Mutational analysis of an antibody Fv designed against a BolA-like protein

Target, a BolA-like protein: MSLKAKLEEALTKALKPTFLELIDQSGGCGPSFVIKIVSKQFTNVKLLERHRMVNSAIAEHMPLIHSVSMKCKTPEEFHTETQNM

Starting Fv: VH: EVQLVESGGGLVQPGGSLRLSCAASGYTLKYSRVNWVRQAPGKGLEWVGDIYVSTGVTNYNQNFKDRFTISRDKSKNTAYLQMNSLRAEDTAVYYCARGGLDPYQGIDLVYWGQGTLVTVSS VL: DIQMTQSPSSLSASVGDRVTITCRASESITRNGVSDLNWFQQKPGKAPKLLIYSASKLQSGVPSRFSGSGSGTDFTLTISSLQPEDFATYYCHQDYGSGHAFGQGTKVEIK

Predicted starting complex, target first:
């Protein structure tokens, strides 16, 4: 199972996302990902704590990762963005 | 119109196996989970498990202890429930269900099929 | 595992009555002010229908006589004026944990 698939499994089980997309940006420095995740578990949770929740979910795999960036939204926040396209 | 249709139910002997299908039509949704929920005759609802269609990640009710496996075929817009080592208590109507069409709702179990009956009897 | 207990198991009521069904979770299902508690209606021979989500939010197309309340572990479904089409079994449901769980159901019978 690939590193990407392991991250998807970990995030799915921990955060029960309604949307999850991992964009592989790996290059010469090693595995790198952009994580786009929508979960109602982020409701009324400030951005820093949302990042901590994501980092906690993938902590086991972090030693294998060169970099990760993330966009963490609630379903309502995601809906607002898709309607403003 | 979005529809979920279960199929593959029938009569099977104890210890047997059966594969149920949940075909979706009208839309292909990369964001949704597909759930299996069952209901024994005269009894309440019991969640069996789910699959996240895009990643294939599954979650199971522990009561089914590796006897049931959920899978999907994205090209056929179909989810499956493989049931092995069937027992009389597995006799039930099996529903598939999924969340709303728009992920902004954050709600699961919005759309349901009509169910397919599995009878486990000798 | 989070267990859901409904009360009563059944009730008989007349058209026009106010009906109240309660649901208790074995542990809190509220996170940051949001409760992952849903209510379903099921009529004989039919699939369940979602009525209320997030404890108190009315699903589209559901009559306003249905309402939900509660937080933490204790939740209530209320039908303000029972109609003939409300004869059904009602289930509470949580999707807070890694899986889902339903209450045992409450059968509402017309007296």
């Amino acid at each position: 199972m690939s590193l990407k698939a392991k991250l998807e499994e970990a995030l799915t089980k921990a955060l029960k996302p309604t949307f999850l997309e991992l964009i592989d940006q790996s290059g010469g420095c090693g595995p790198s990902f952009v994580i786009k995740i929508v979960s109602k578990q982020f409701t009324n949770v400030k951005l820093l704590e949302r990042h901590r929740m994501v980092n906690s979910a993938i902590a086991e795999h972090m030693p294998l990762i060169h970099s990760v960036s993330m966009k963490c939204k609630t379903p309502e926040e995601f809906h607002t963005e898709t309607q403003n396209m | 119109e979005v529809q979920l249709v279960e199929s593959g139910g029938g009569l099977v002997q104890p210890g047997g196996s059966l594969r149920l299908s949940c075909a979706a039509s009208g839309y292909t949704l990369k964001y949704s989970r597909v759930n299996w929920v069952r209901q024994a005759p005269g009894k309440g609802l019991e969640w069996v498990g789910d699959i996240y269609v895009s990643t294939g990640v599954t979650n199971y009710n522990q009561n089914f202890k590796d006897r049931f496996t959920i899978s999907r075929d994205k090209s056929k817009n179909t989810a499956y429930l493989q049931m092995n080592s069937l027992r009389a208590e597995d006799t039930a109507v099996y529903y598939c269900a999924r969340g709303g069409l728009d992920p902004y709702q954050g709600i699961d179990l919005v759309y349901w099929g009509q169910g397919t009956l599995v009878t486990v009897s000798s | 595992d989070i267990q859901m207990t409904q009360s009563p198991s059944s009730l008989s009521a007349s058209v026009g009555d106010r009906v109240t069904i309660t649901c208790r979770a074995s542990e809190s299902i509220t996170r940051n002010g949001v409760s992952d508690l849903n209510w379903f209606q099921q009529k004989p021979g039919k699939a369940p229908k979602l009525l209320i989500y997030s404890a108190s939010k009315l699903q589209s197309g559901v009559p306003s006589r249905f309402s939900g309340s509660g937080s933490g572990t204790d939740f209530t479904l209320t039908i303000s004026s029972l109609q003939p089409e409300d004869f059904a079994t009602y289930y509470c449901h949580q999707d807070y944990g890694s899986g889902h769980a339903f209450g045992q159901g409450t059968k509402v019978e017309i007296k």

All structures and effects described here come from computational prediction, and binding has not been measured.

The first variant combines H:V57H and L:R31I and is predicted to be strongly deleterious. (H: and L: mark the heavy and light chains, numbered sequentially; unprefixed residues belong to the target.) In the starting design, H:V57 in CDR-H2 rests against E9, T12 and K13 on a target helix, and L:R31 in CDR-L1 lies against Q41. The variant cannot be placed reliably on the target, so its contacts offer no explanation and neither mutation can be singled out. The starting design remains the baseline, the best design so far.

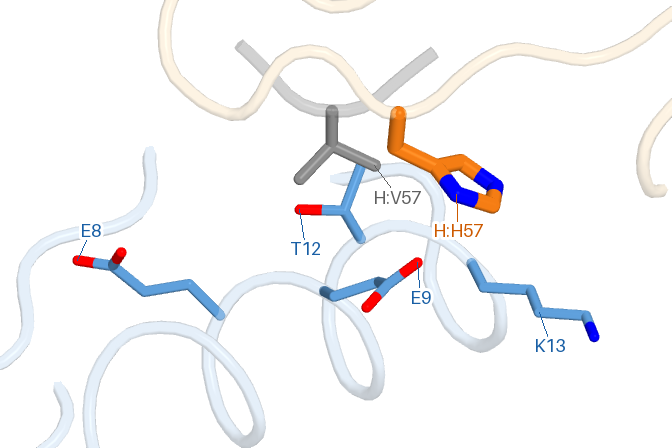
H:V57H beside E8, E9, T12 and K13, with the old side chain in gray, the new one in orange and target residues in blue. Throughout, dashed lines are the polar contacts of just the one model drawn; the text counts only contacts that most of the models share.

H:D102A, in CDR-H3, is predicted to be neutral. The aspartate hydrogen-bonds to H79, whereas alanine makes no consistent contact. The backbone of H:G106 also loses its bond to K40, while L:N32 gains contact with V45. The bond to H79 appears dispensable, and the baseline is unchanged.

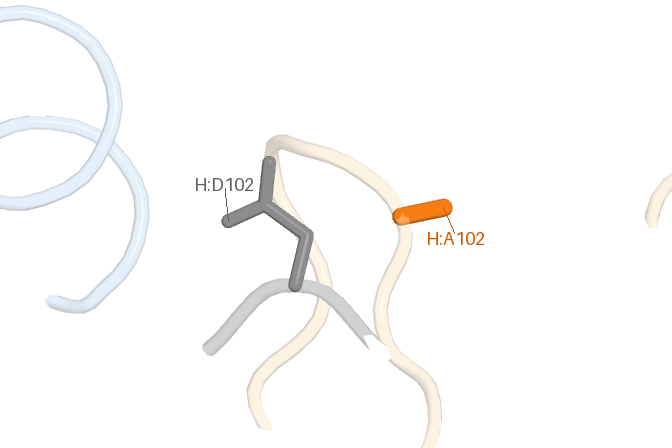
H:D102A, with the old binder superimposed on the new pose and no target residue near enough to be drawn.

With H:Y52R and H:Y104F, predicted affinity falls sharply. H:Y52 in CDR-H2 lies against T12, P17 and L20 and hydrogen-bonds to the target backbone from P17 to L20. Arginine retains only the interactions with P17. In CDR-H3, phenylalanine keeps the contact of H:Y104 with H79 and adds E76. The loss of the tyrosine's hold on the target strand is the likelier cause, although the mutations are not separated. Both are discarded.

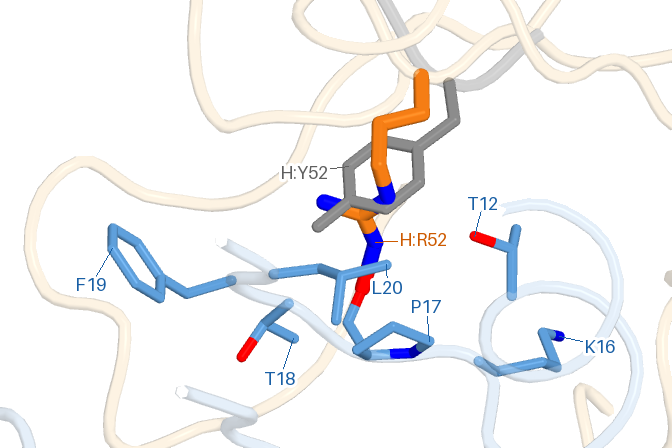
H:Y52R near T12, K16 and the stretch from P17 to L20.

H:Y31W, in CDR-H1, leaves predicted affinity about the same. Tryptophan packs against F19 as tyrosine does, and nearby H:R33 loses contact with K16. The larger ring finds no additional partner and is not retained.

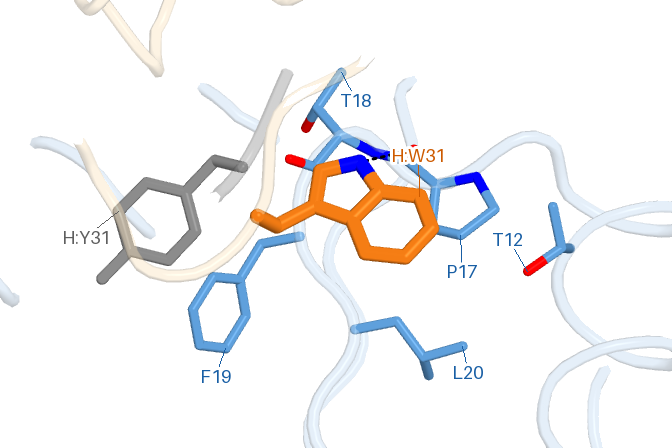
H:Y31W with T12, P17, T18, F19 and L20.

H:R33I is predicted to be beneficial. This CDR-H1 arginine lies against K16, bringing positive charges close together. Isoleucine only grazes P17 and T18, and H:V57 loses contact with K13. Since the prediction improves despite sparser contact, relief of charge repulsion is the probable reason. This variant becomes the baseline.

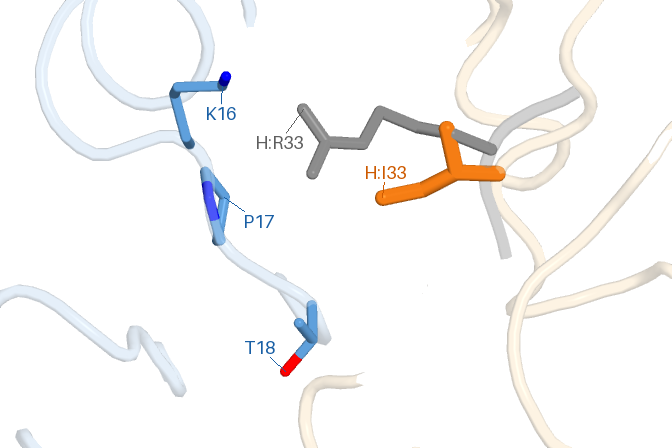
H:R33I alongside K16, P17 and T18.

Adding H:I33W and H:D108I raises predicted affinity again. Where isoleucine had little contact, tryptophan packs against T12 and K16 and hydrogen-bonds to the P17 backbone. Around it, H:D50 forms a salt bridge with K16, H:T55 bonds to T12 and H:V57 regains K13, although H:Y52 loses its bond to P17 and H:T58 and H:N59 lose theirs to K13. H:108 in CDR-H3 has no consistent target contact as either residue. The indole plausibly fills the space without restoring a positive charge, but an indirect contribution from H:D108I cannot be excluded. Both mutations enter the baseline.

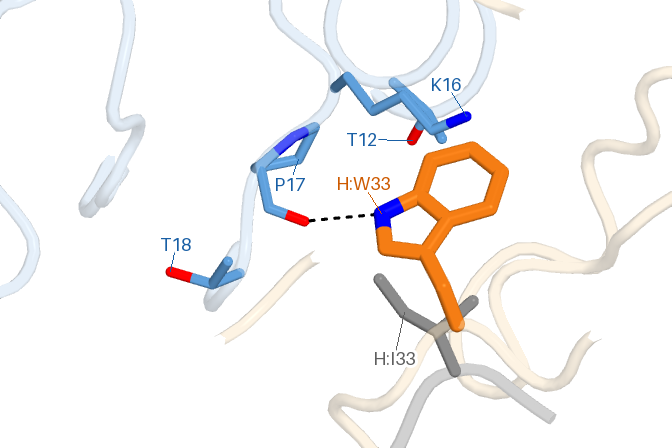
H:I33W with T12, K16, P17 and T18.

H:P103V, in CDR-H3, is predicted to be tolerated, without a gain. Proline contacts H79, while valine packs against P75 and F78 and bonds to T18 through its backbone. H:I107 meanwhile loses K16 and T18, so the changes may offset each other. The baseline keeps proline.

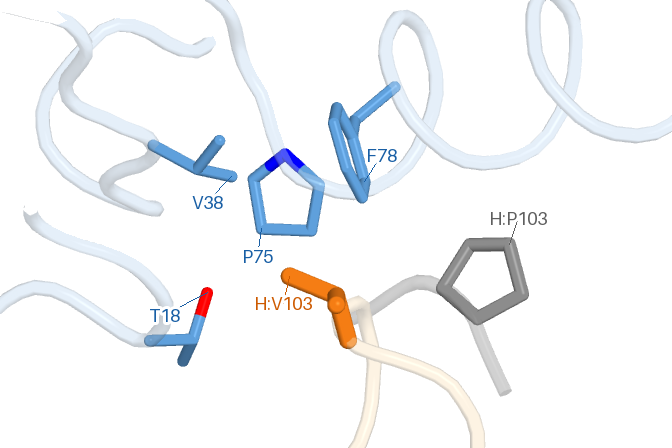
H:P103V near T18, V38, P75 and F78, with the old binder superimposed on the new pose.

The pair H:W33P and H:G106A is predicted to be severely damaging. Proline loses the tryptophan's contacts with T12, K16 and P17. The H:D50 salt bridge and the H:T55 contacts with E8 and T12 also disappear. Alanine in CDR-H3 packs against T18, which glycine only brushed, and H:Y31 gains T18 and L20, but these evidently do not compensate. The pattern suggests that H:W33 supports its neighbors, though either mutation could also strain its loop. Neither is kept.

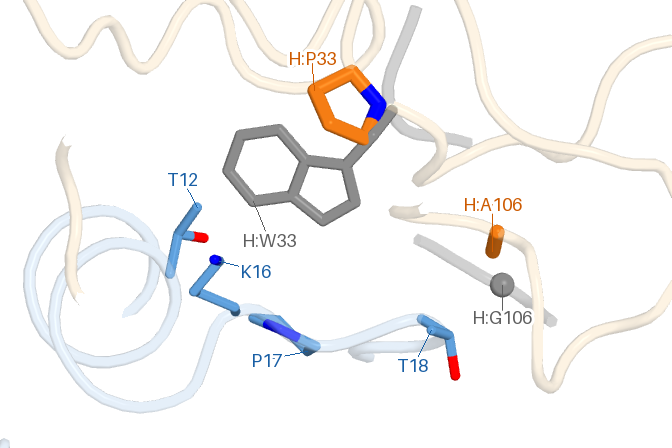
H:W33P and H:G106A with T12, K16, P17 and T18.

H:I107S, also in CDR-H3, is predicted to be neutral. Isoleucine packs against K16 and T18, whereas serine only skims T18 and K40. New contacts from H:P103 to T18 and F19, and from L:D36 to K40, may make up the difference. The baseline stands.

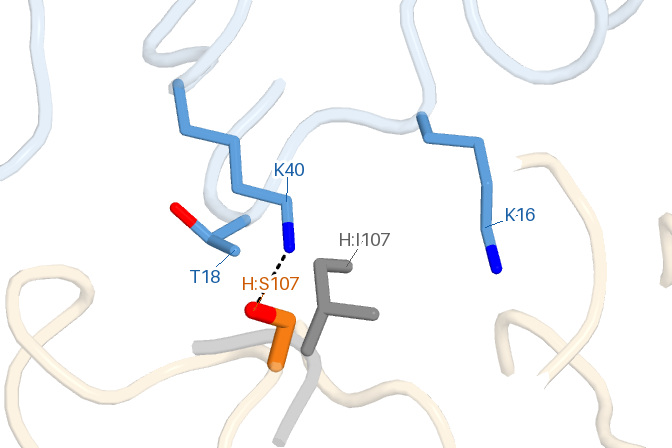
H:I107S beside K16, T18 and K40.

Introducing H:W33K and H:V57K causes a large fall in predicted affinity. The baseline residues together cover E9, T12, K13, K16 and P17, and the variant has no reliable binding pose. Repulsion of the new lysines by K13 and K16 is plausible, as is lost packing, but there are no contacts to confirm either. The pair is dropped.

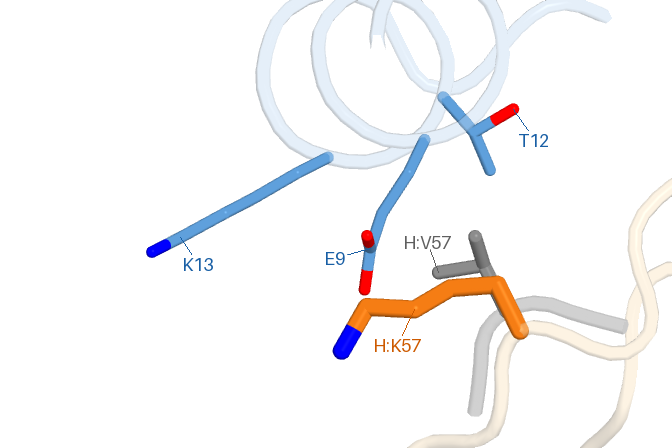
H:V57K with E9, T12 and K13.

For L:S98W, in CDR-L3, predicted affinity is essentially unchanged. The serine bonds to K16 through its backbone. Tryptophan instead bonds to the K13 backbone and lies against K13, A14 and K16, while H:P103 gains T18. The contacts do not explain why this broader coverage brings no benefit, and serine stays.

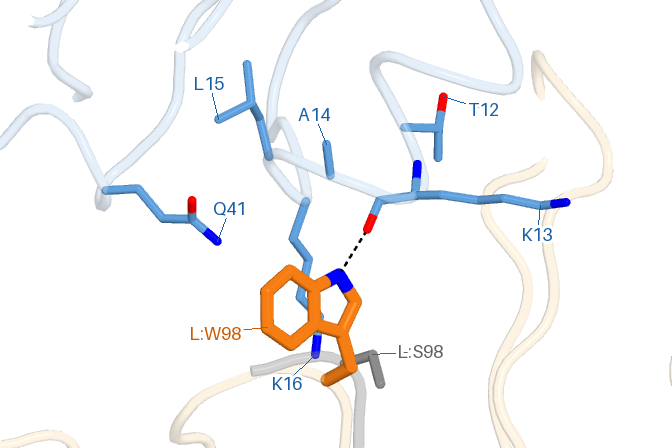
L:S98W with the stretch from T12 to K16 and with Q41.

H:T55R with H:P103N is predicted to be deleterious. In CDR-H2, threonine touches E8 and bonds to T12; arginine trades the T12 bond for a salt bridge with E8 and a bond to the L20 backbone. Asparagine leaves H79, hydrogen-bonds to T18 and packs against T18 and F78. Elsewhere, bonds to K13 return and L:H100 bonds to K16, but H:I107 loses K16 and T18, and L:S98 loses K16. The new polar contacts may not repay the cost of shedding water and displacing existing interactions. The baseline is retained.

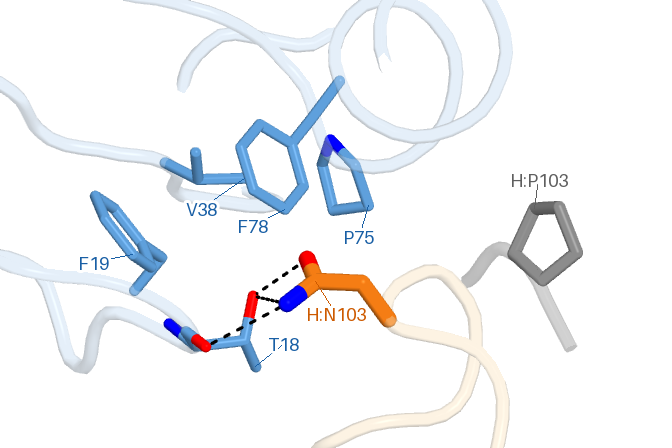
H:P103N near T18, F19, V38, P75 and F78, with the old binder superimposed on the new pose.

Predicted affinity drops steeply with H:Y52R and H:V57R. H:R52 still touches T12 but bonds to the backbone of P17 instead of L20. H:R57 keeps the valine's contacts with E9, T12 and K13 and adds a salt bridge with E9, while H:T55 loses its bond to T12. Both variants containing H:Y52R fare badly and lose that position's bond to L20, which implicates the tyrosine without isolating it. Added positive charge near K13 may also contribute. Neither mutation is adopted.

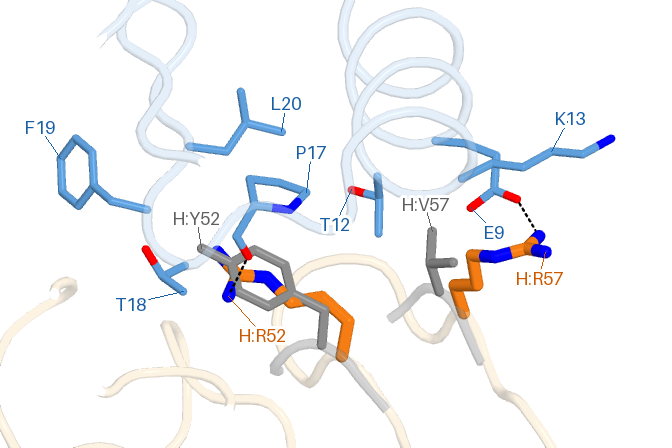
H:Y52R and H:V57R with E9, T12, K13 and the stretch from P17 to L20.

The combination of H:D50Y and H:I107W is predicted to be strongly deleterious. In CDR-H2, tyrosine gives up the salt bridge with K16 and makes only glancing contact with T12 and K13. Tryptophan keeps the isoleucine's contact with K16 and bonds to its backbone, but loses T18. The CDR-L3 bonds to K16 rearrange, and H:Y52 and H:T55 lose their interactions with T12. Removing the countercharge for K16 and crowding the site with large rings are both possible causes. The baseline is unchanged.

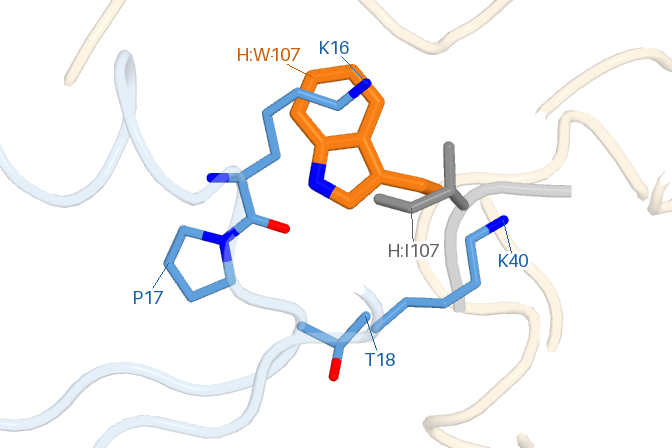
H:I107W beside K16, P17, T18 and K40.

H:P103I is predicted to be neutral. Isoleucine contacts F78 where proline contacted H79, and H:I107 loses K16. As with valine, a branched hydrophobic residue seems to redistribute the packing without improving it, and proline remains.

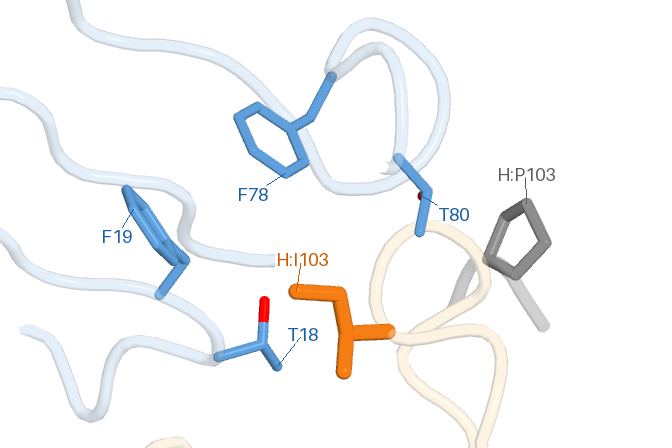
H:P103I near T18, F19, F78 and T80, with the old binder superimposed on the new pose.

H:Y31N together with H:Y104I is predicted to be advantageous. Asparagine preserves the tyrosine's contact with F19 and adds a hydrogen bond to the L20 backbone, a natural partner for a short amide. H:Y104 touches only E76 in the baseline, whereas isoleucine fits against P75, E76 and H79 on that helix. Either change or both could account for the gain, and both are carried into the baseline.

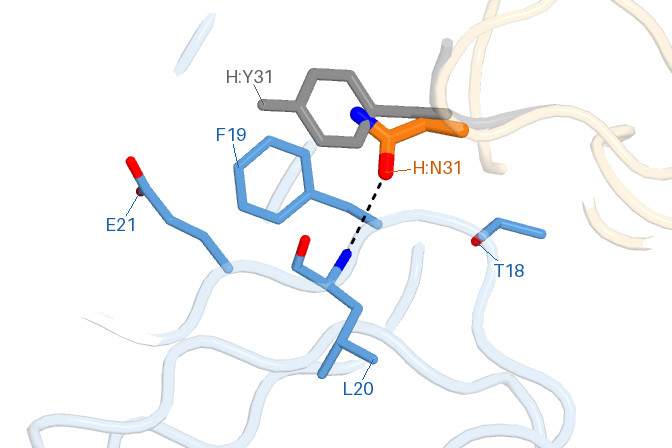
H:Y31N with T18, F19, L20 and E21.

H:I107S with L:D36Q is predicted to be tolerated, with no net change. Serine replaces packing against K16, T18 and K40 with a hydrogen bond to K40. In CDR-L1, glutamine touches K40 but lacks the aspartate's salt bridge, and L:D95 loses its backbone bond to that lysine. The serine may partly compensate, suggesting that K40 accepts different arrangements of polar partners. Neither mutation is retained.

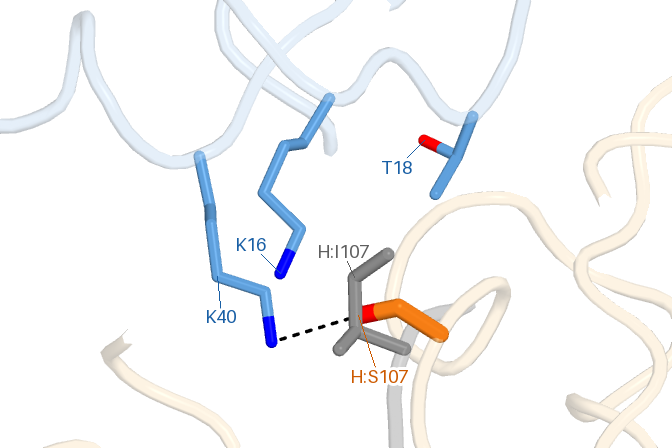
H:I107S with K16, T18 and K40.

The best design carries H:Y31N, H:R33W, H:Y104I and H:D108I. Its predicted affinity is far higher than that of the starting Fv, and its interface is modelled with confidence.

Final Fv: VH: EVQLVESGGGLVQPGGSLRLSCAASGYTLKNSWVNWVRQAPGKGLEWVGDIYVSTGVTNYNQNFKDRFTISRDKSKNTAYLQMNSLRAEDTAVYYCARGGLDPIQGIILVYWGQGTLVTVSS VL: DIQMTQSPSSLSASVGDRVTITCRASESITRNGVSDLNWFQQKPGKAPKLLIYSASKLQSGVPSRFSGSGSGTDFTLTISSLQPEDFATYYCHQDYGSGHAFGQGTKVEIK

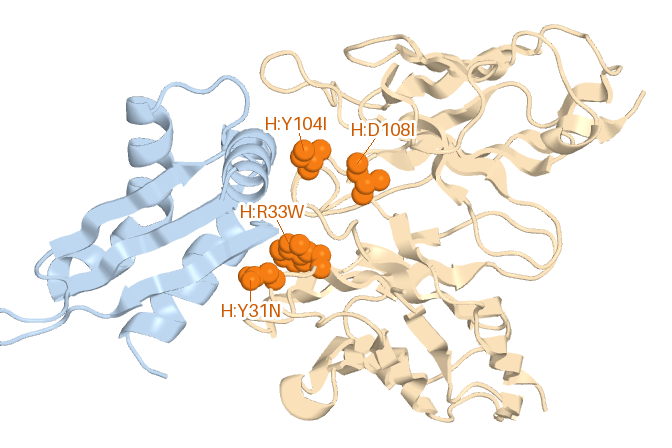
The final complex, with the target in pale blue, the binder in pale orange and side chains that differ from the start as orange spheres.

The predictions favor a binder centered on the target surface from T12 to L20. K16 is best met by an uncharged residue at H:33, with tryptophan in the best design, and by an acidic partner at H:50. The backbone from P17 to L20 suits hydrogen bonds from H:W33, H:Y52 and H:N31. The helix bearing E8, E9, T12 and K13 is served by compact residues, H:T55 and H:V57, and the helix from P75 to H79 by nonpolar packing from H:P103 and H:I104. On the light chain, L:D36 and L:D95 pair with K40, although the L:D36 salt bridge appears replaceable alongside H:I107S.

The predictions disfavor positive charge at H:33. Variants with arginine or lysine at H:52, H:55 or H:57 also fare worse, even when they gain a salt bridge, as do those with proline at H:33 or tyrosine at H:50, though all of these are tested only in pairs. Extra bulk at H:31 or L:98 brings no predicted benefit, and H:102, H:103 and H:107 accept some substitutions with little effect.